# Mutating a minibinder against a methyl-accepting chemotaxis protein

The target is a methyl-accepting chemotaxis protein from *Thermosynechococcus vestitus*.

Target sequence: MGGSHHHHHHGMASMTGGQQMGRDLYDDDDKDHMAAVQLSELRDRQAIFETLVAKGRELLACDRVIVYAFDDNYVGTVVAESVAEGWPQARDQVIEDPCFREHWVEAYRQGRIQATTDIFKAGLTECHLNQLRPLKVRANLVVPMVIDDQLFGLLIAHQCSEPRQWQEIEIDQFSELASTGSLVLERLHFLEQTIA

Starting binder: MKRKYFKDNEDSSRSISELLERLMEKFWRQIDNLPDENQIEFARFFLELFIEFLEKLRDSDDSEEREEIFDKYTEKLREKYEKLKKK

Folding the sequences together gives this model.
């Protein structure tokens, strides 16, 4: 059961039965212990995400790197960001991607990489442009974070200052970082808990 | 030193992908032996080291050089592990 959110009305902690937090039938001491454990695990997971975005931005020498993580309903949240001074923060903006449908999820789950030199010349839908325009994105590189054929998020790089042709070696390196980060998170059991 | 390189090159046993897997295996064995509070620091160190390792492997010219890089980075990982094991 959740911290501050009611679980039925916002891209929410699980709507599934049984496990919903039947905790309202339990002792207050049990709830306090579980909350403390969950907070510690969230802090530890966040530290890994923060390392991924910081190293990713150094690796590419770009303007922003974010982790966009999915819940069980594939509602995405920016859970970490490294952004160069002067560019808008993704965390300060509502990022809902209604364009990220099940068929796009399947493509990324299978390893799709999206490398876009200039978002204004790539034939993107207005849906995608409306997501990127507030962040002043010019070039976009999206690689999947996949473990055992499960997509739990995207590692995303932006160039904001100018269009940018992503080189094959840059794409390979960024993808390796995403894969390695995903394996680290899985090994530490951070992927088994929905980000909420 | 063409003789050694020639034999190793034909085997192709030290591909970049194989060396990445070997470093990851060493990381897994080491992190399992650390207290929970030190595992996060070790994991962050590993991710930083991994990027350097990847860049060095991509810049390398042959399998002997890549194995030397692997040995160097394995030692860096071991040194950090020993420091955290003692904390």
């Amino acid at each position: 059961m959740g911290g501050s959110h009611h679980h039925h009305h916002h891209g929410m902690a699980s709507m599934t039965g049984g496990q919903q937090m039947g905790r309202d039938l339990y002792d207050d001491d049990d709830k306090d212990h579980m909350a403390a454990v969950q907070l510690s695990e969230l802090r530890d997971r966040q530290a890994i995400f923060e390392t991924l975005v910081a190293k990713g931005r150094e690796l590419l020498a770009c303007d922003r790197v974010i982790v966009y993580a999915f819940d069980d309903n594939y509602v995405g949240t920016v859970v970490a960001e490294s952004v160069a001074e002067g560019w808008p923060q993704a965390r300060d903006q509502v990022i809902e991607d209604p364009c990220f449908r099940e068929h796009w999820v399947e493509a990324y789950r299978q390893g799709r990489i999206q490398a876009t030199t200039d978002i204004f010349k790539a034939g993107l839908t207005e849906c995608h442009l409306n997501q990127l325009r507030p962040l002043k994105v010019r070039a976009n590189l999206v690689v999947p974070m996949v473990i055992d054929d499960q997509l739990f998020g995207l590692l995303i790089a932006h160039q904001c200052s100018e269009p940018r042709q992503w080189q094959e070696i840059e794409i390979d390196q960024f993808s390796e970082l995403a894969s390695t980060g995903s394996l680290v998170l899985e090994r530490l059991h951070f992927l088994e808990q929905t980000i909420a | 030193m063409k003789r050694k390189y020639f034999k190793d090159n034909e085997d192709s046993s030290r591909s970049i992908s194989e060396l990445l897997e070997r470093l990851m295996e060493k990381f897994w064995r080491q992190i399992d032996n650390l207290p929970d509070e030190n595992q996060i620091e070790f994991a962050r160190f590993f991710l930083e080291l991994f990027i350097e390792f990847l860049e060095k492997l991509r810049d390398s010219d042959d399998s002997e050089e890549r194995e030397e890089i692997f040995d160097k980075y394995t030692e860096k990982l071991r040194e950090k592990y020993e420091k955290l094991k003692k904390k």

All structures and binding effects described here are computed predictions; none has been measured.

## Round 1: I31V

Is I31V bad news for binding?

Result: Yes, predicted binding suffers. Ile31, on binder helix 1, only grazes target Leu188, yet with the smaller valine the binder has no reliable modelled position. That light contact hardly explains the loss. The starting design remains the baseline, the best so far.

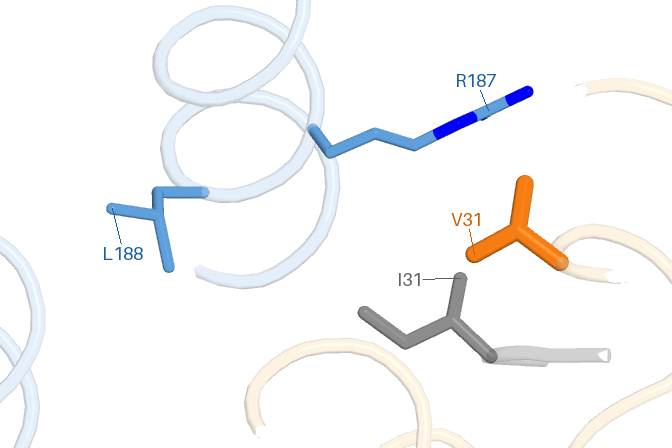
I31V near target Arg187 and Leu188, with the old side chain gray, the new one orange and target residues blue. These views use one predicted model apiece and draw its polar contacts as dashes; the text follows the consensus of the predictions, so the two can differ.

## Round 2: L47M, F50Y, R58P

L47M, F50Y and R58P: keep or toss?

Result: Toss; predicted binding worsens. On binder helix 2, Leu47 meets target Thr51, Leu52 and Thr180, Phe50 meets target Glu176 and Thr180, and Arg58 meets target Ile169. The mutant's placement is uncertain. Proline may disturb the helix, but no mutation is tested alone.

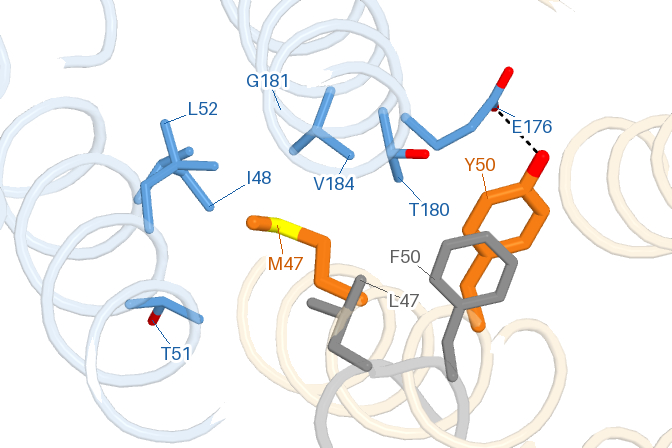
L47M and F50Y near target Thr51, Leu52, Glu176 and Thr180.

## Round 3: M24R, R44Q

Would M24R and R44Q compromise the binder's hold?

Result: Unlikely; the predicted hold tightens greatly, and both enter the baseline. On helix 1, Met24 rests against target Thr180 and Leu183. Arg24 still packs against Thr180, adding a hydrogen bond to it and a salt bridge to target Glu176. On helix 2, Gln44 gives up arginine's hydrogen bond to target Thr51. Arg24's long stem and charged tip plausibly drive the gain, though the mutations are not separated.

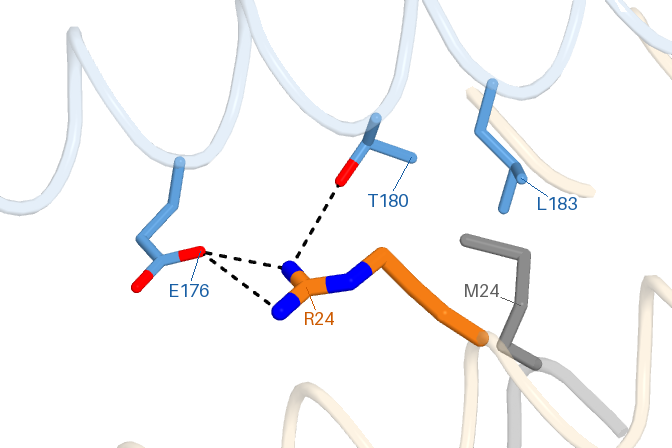
M24R near target Glu176, Thr180 and Leu183.

## Round 4: F27I, A43S

Do F27I and A43S spell trouble for binding?

Result: Yes, modelled binding weakens, so the baseline stands. Phe27 on helix 1 touches target Val184, whereas the smaller Ile27 finds no lasting partner. Ser43 on helix 2 now meets Val184, but the binder shifts, bringing its Glu55 near target Glu58. Lost aromatic packing and charge repulsion may both contribute.

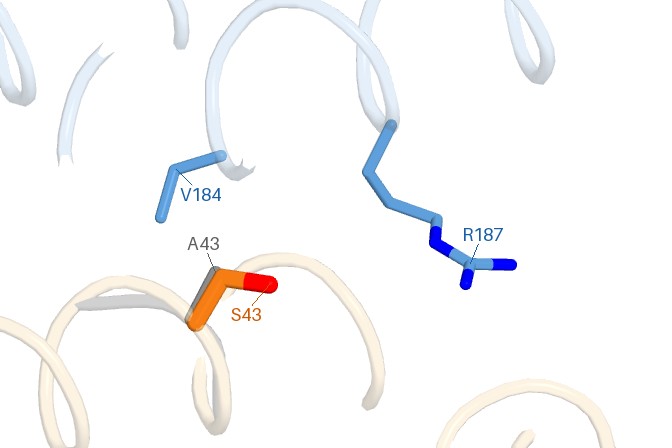
A43S near target Val184 and Arg187, with the old binder overlaid on the new pose.

## Round 5: L20Q

L20Q: keep or toss, binding-wise?

Result: Toss; computed binding worsens. Leu20 on helix 1 lies against target Glu176, which Gln20 only brushes. Binder Phe50 also loses Glu176, and binder Ile31 loses target Arg187. Leucine may supply nonpolar packing against glutamate's carbon stem that a polar amide cannot.

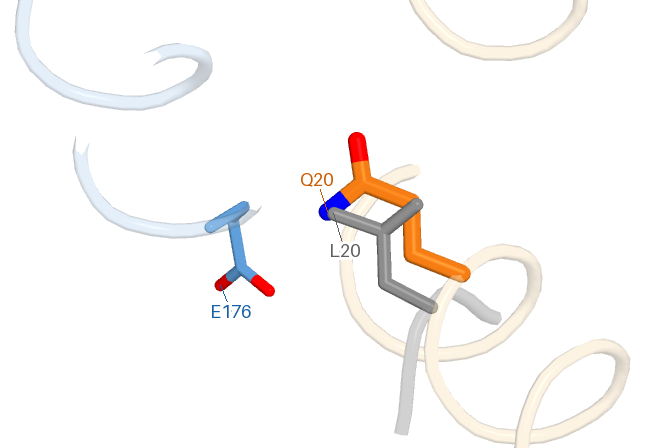
L20Q beside target Glu176.

## Round 6: E48Y, E55W

Would E48Y and E55W loosen the binder's grip?

Result: Yes, the predicted grip loosens, and neither is kept. On helix 2, Glu48 lies against target Lys55, while Tyr48 meets target Thr51 instead. Glu55 skims target Leu59, but Trp55 has no stable contact. The binder shifts, suggesting that these bulky rings together fit poorly.

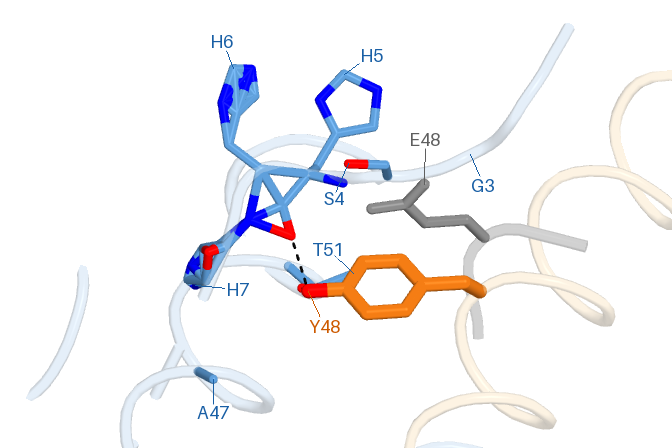
E48Y near target Ala47, Thr51 and the stretch from Gly3 to His7.

## Round 7: L20I, L47F

Are L20I and L47F bad news for binding?

Result: Yes, predicted binding suffers badly, so both are dropped. Binder Ile20 preserves the contact with target Glu176. Binder Phe47 keeps target Thr51 but trades Leu52 and Thr180 for Ile48, Gly181 and Val184 as the binder moves. The ring may be too large for leucine's place, though Ile20 could share the blame.

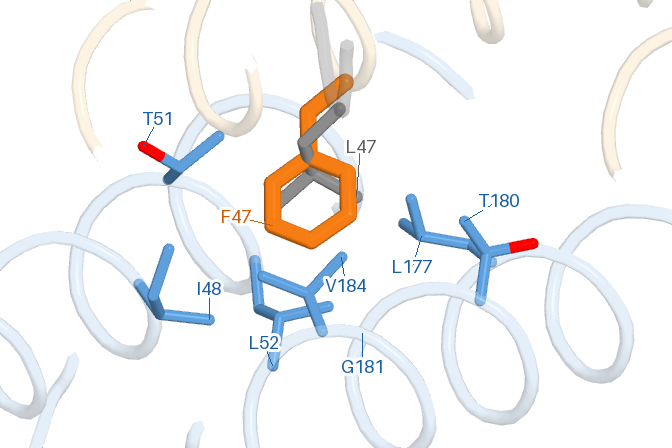
L47F among target Ile48, Thr51, Leu52, Thr180, Gly181 and Val184.

## Round 8: D32E, L47H, F50N

D32E, L47H and F50N: keep or toss?

Result: Toss; predicted binding is far worse. In the baseline, Asp32 on helix 1 forms a salt bridge with target Arg187, while binder Leu47 and Phe50 provide hydrophobic packing. The mutant cannot be placed with confidence. Since Glu32 retains the charge, the polar replacements on helix 2 are the likelier culprits.

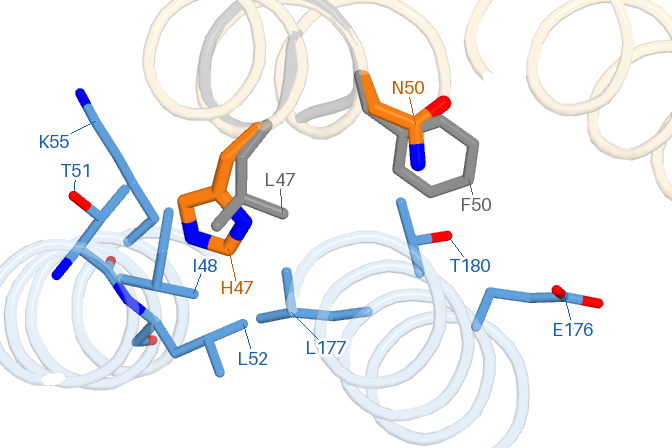
L47H and F50N overlaid on the earlier pose, near target Thr51, Leu52, Glu176 and Thr180.

## Round 9: Q39K, F46Q

Would Q39K and F46Q compromise the hold?

Result: Yes, a weaker hold is predicted, and the baseline stays. On helix 2, Lys39 settles against target Leu188, which Gln39 only grazes. However, binder Phe46 rests on target Thr180, while Gln46 merely brushes target Val184. Losing the ring may outweigh the lysine's new contact.

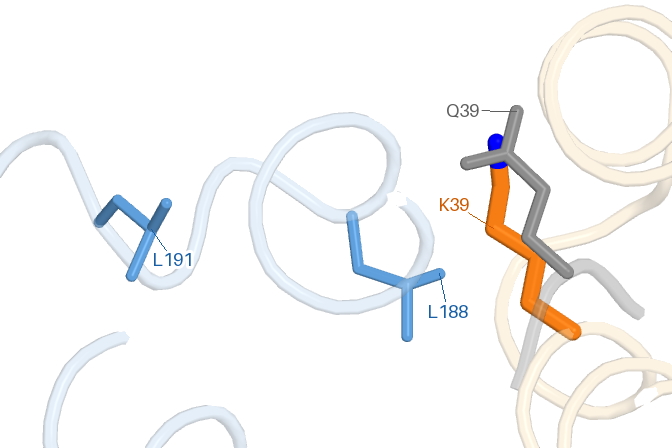
Q39K near target Leu188 and Leu191.

## Round 10: Q44W

Does Q44W spell trouble for binding?

Result: Yes, computed binding declines, so Gln44 stays. Binder Trp44 presses on target Ala47 and Ile48, which glutamine scarcely reaches. But the binder shifts: its Phe27, Ile40 and Glu48 lose target Val184, Ile48 and Lys55, respectively. Extra bulk here seems to cost packing elsewhere.

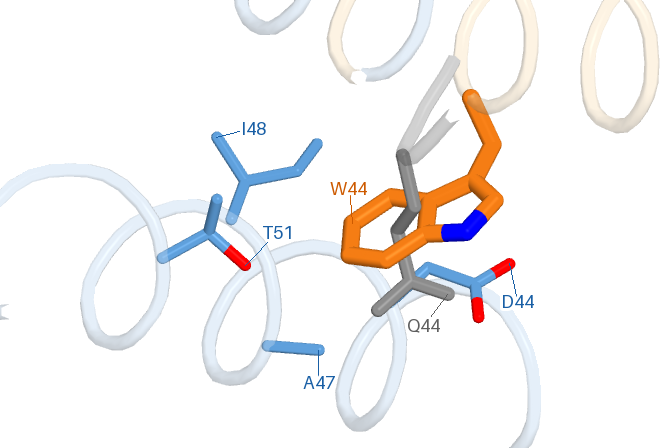
Q44W near target Asp44, Ala47, Ile48 and Thr51.

## Round 11: D36M, I40Y, A43Y

D36M, I40Y and A43Y: keep or toss?

Result: Toss; modelled binding worsens. On helix 2, Met36 loses aspartate's contact with target Leu191, and Tyr40 keeps target Asp44 while exchanging Ile48 for Leu188. Unlike the small alanine, binder Tyr43 packs against target Val184, Arg187 and Leu188, and hydrogen-bonds to Arg187. Yet the binder moves and its Phe27 and Ile31 lose their packing, perhaps outweighing those gains.

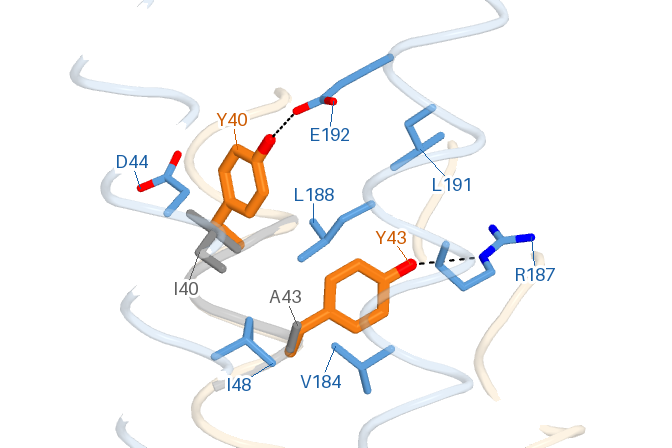
I40Y and A43Y near target Asp44, Ile48, Val184, Arg187 and Leu188.

## Round 12: L20M

Would L20M weaken the binder's hold?

Result: Yes, the hold is expected to weaken, so Leu20 stays. Binder Met20 touches target Glu176 as leucine does, and binder Ala43 and Ile51 even gain packing on target Val184 and Leu59, respectively. The contacts do not explain this loss.

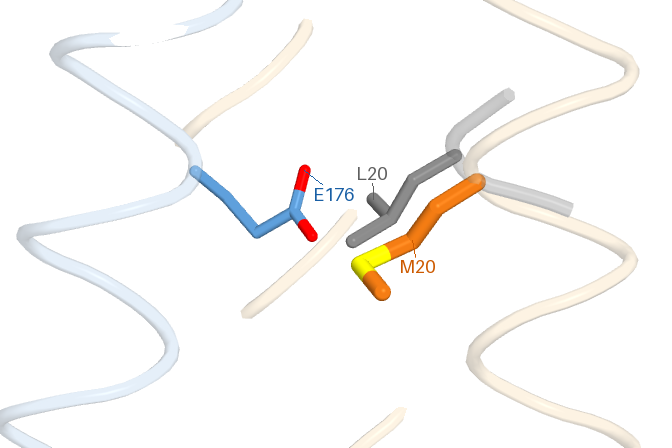
L20M beside target Glu176.

## Round 13: Q44F, L47S, E48Q

Are Q44F, L47S and E48Q bad news for binding?

Result: Yes, predicted binding falls sharply, and none is kept. No dependable bound arrangement emerges. On the binder, Phe44 adds bulk near target Ala47, Ser47 removes the hydrophobic group facing target Thr51 and Leu52, and Gln48 removes a negative charge beside target Lys55. Any of these could contribute.

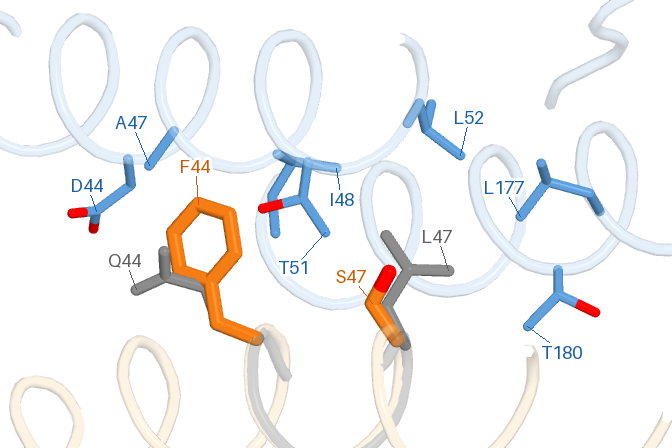
Q44F and L47S overlaid on the earlier pose, near target Ala47, Ile48, Thr51 and Leu52.

## Round 14: I31V, F46Q

I31V and F46Q: keep or toss, binding-wise?

Result: Toss; computed binding is much worse. Binder Ile31 and Phe46 lean on target Arg187 and Thr180, respectively, and their replacements only skim them. The binder shifts, and its Arg24 loses the hydrogen bond to Thr180. Both mutations appear in earlier setbacks, so their costs may accumulate.

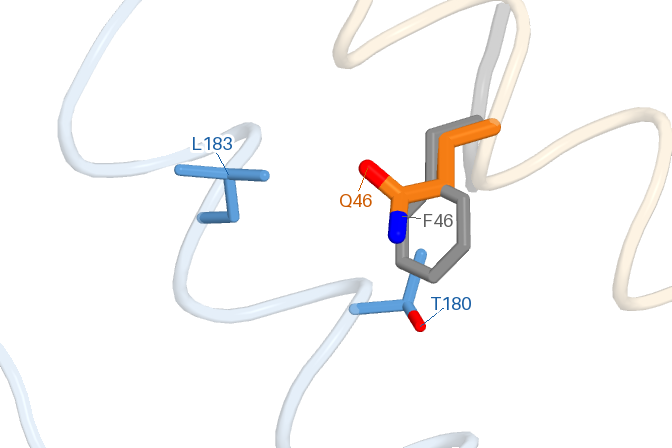
F46Q near target Thr180 and Leu183, with the old binder overlaid on the new pose.

## Round 15: S13R, F27Y, L54Q

Would S13R, F27Y and L54Q compromise the hold?

Result: Unlikely; the predicted hold becomes far tighter, and all three join the baseline. On helix 1, Ser13 has no lasting partner, but Arg13 reaches target Glu168 and Ile169 and forms a salt bridge with Asp172. Binder Tyr27 meets target Leu183 instead of Val184. On helix 2, Gln54 packs against target Gln173, as leucine does, and hydrogen-bonds to its backbone.

As the binder resettles, its Phe6 gains target Ile169 and Glu170, and its Ser17 hydrogen-bonds to target Glu176, though some packing elsewhere is lost. A positive charge plausibly suits this acidic patch, but credit cannot be assigned to one mutation.

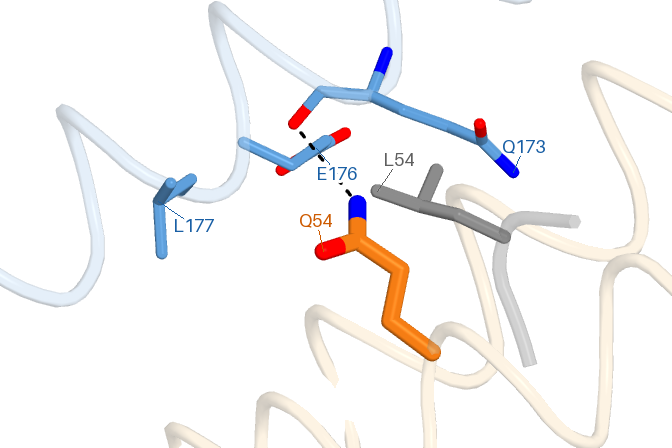
L54Q near target Gln173, Glu176 and Leu177.

## Round 16: R58L

Is R58L bad news for binding?

Result: No, good news: predicted binding rises, and Leu58 is kept. On helix 2, Arg58 touches target Gln173, while Leu58 covers both Gln173 and Ile169. Binder Gln54 also trades packing against Gln173 for another hydrogen bond to it. A compact hydrophobic side chain probably suits Ile169 better than a charged one.

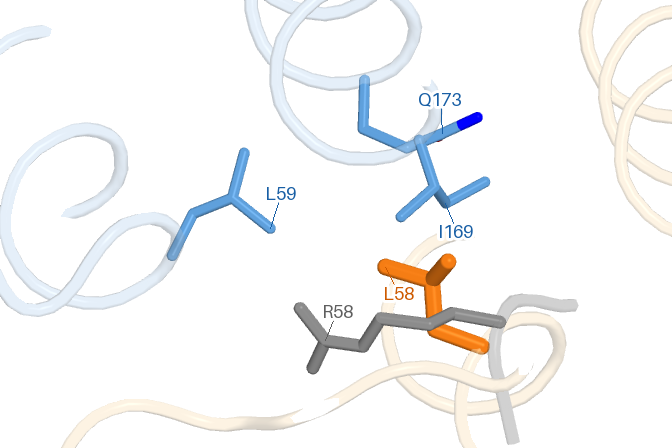
R58L near target Leu59, Ile169 and Gln173.

## The final design

The best design carries S13R, M24R, F27Y, R44Q, L54Q and R58L. It is predicted to bind far better than the start, with a confidently modelled interface.

Final binder: MKRKYFKDNEDSRRSISELLERLREKYWRQIDNLPDENQIEFAQFFLELFIEFQEKLLDSDDSEEREEIFDKYTEKLREKYEKLKKK

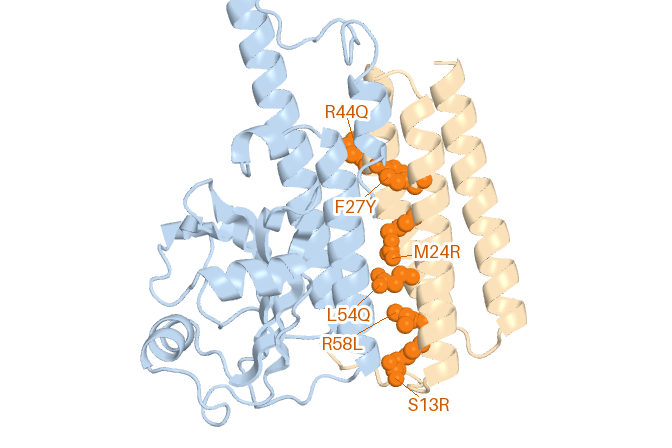
The final complex, with the target pale blue, the binder pale orange and side chains that differ from the start as orange spheres.

## What this target wants

On binder helix 1, the predictions favor designs with arginines at 13 and 24, facing target Asp172 and Glu176, although each arrives alongside other mutations. Single mutations support leucine over glutamine or methionine at 20, and isoleucine over valine at 31. Aromatic binder residues 27 and 28 cover target Leu183, while binder Asp32 pairs with target Arg187.

On helix 2, they favor hydrophobic Phe46, Leu47 and Phe50 around target Thr51 and Thr180. Every variant replacing one fares worse, though always with other mutations present. Glutamines at binder positions 44 and 54 offer hydrogen bonds to target Asp44 and Gln173, and leucine beats arginine at 58.

The predictions discourage making that hydrophobic center polar or crowding helix 2 with new aromatic rings, most clearly at 44. A local contact gained can come with a shifted binder and packing lost elsewhere.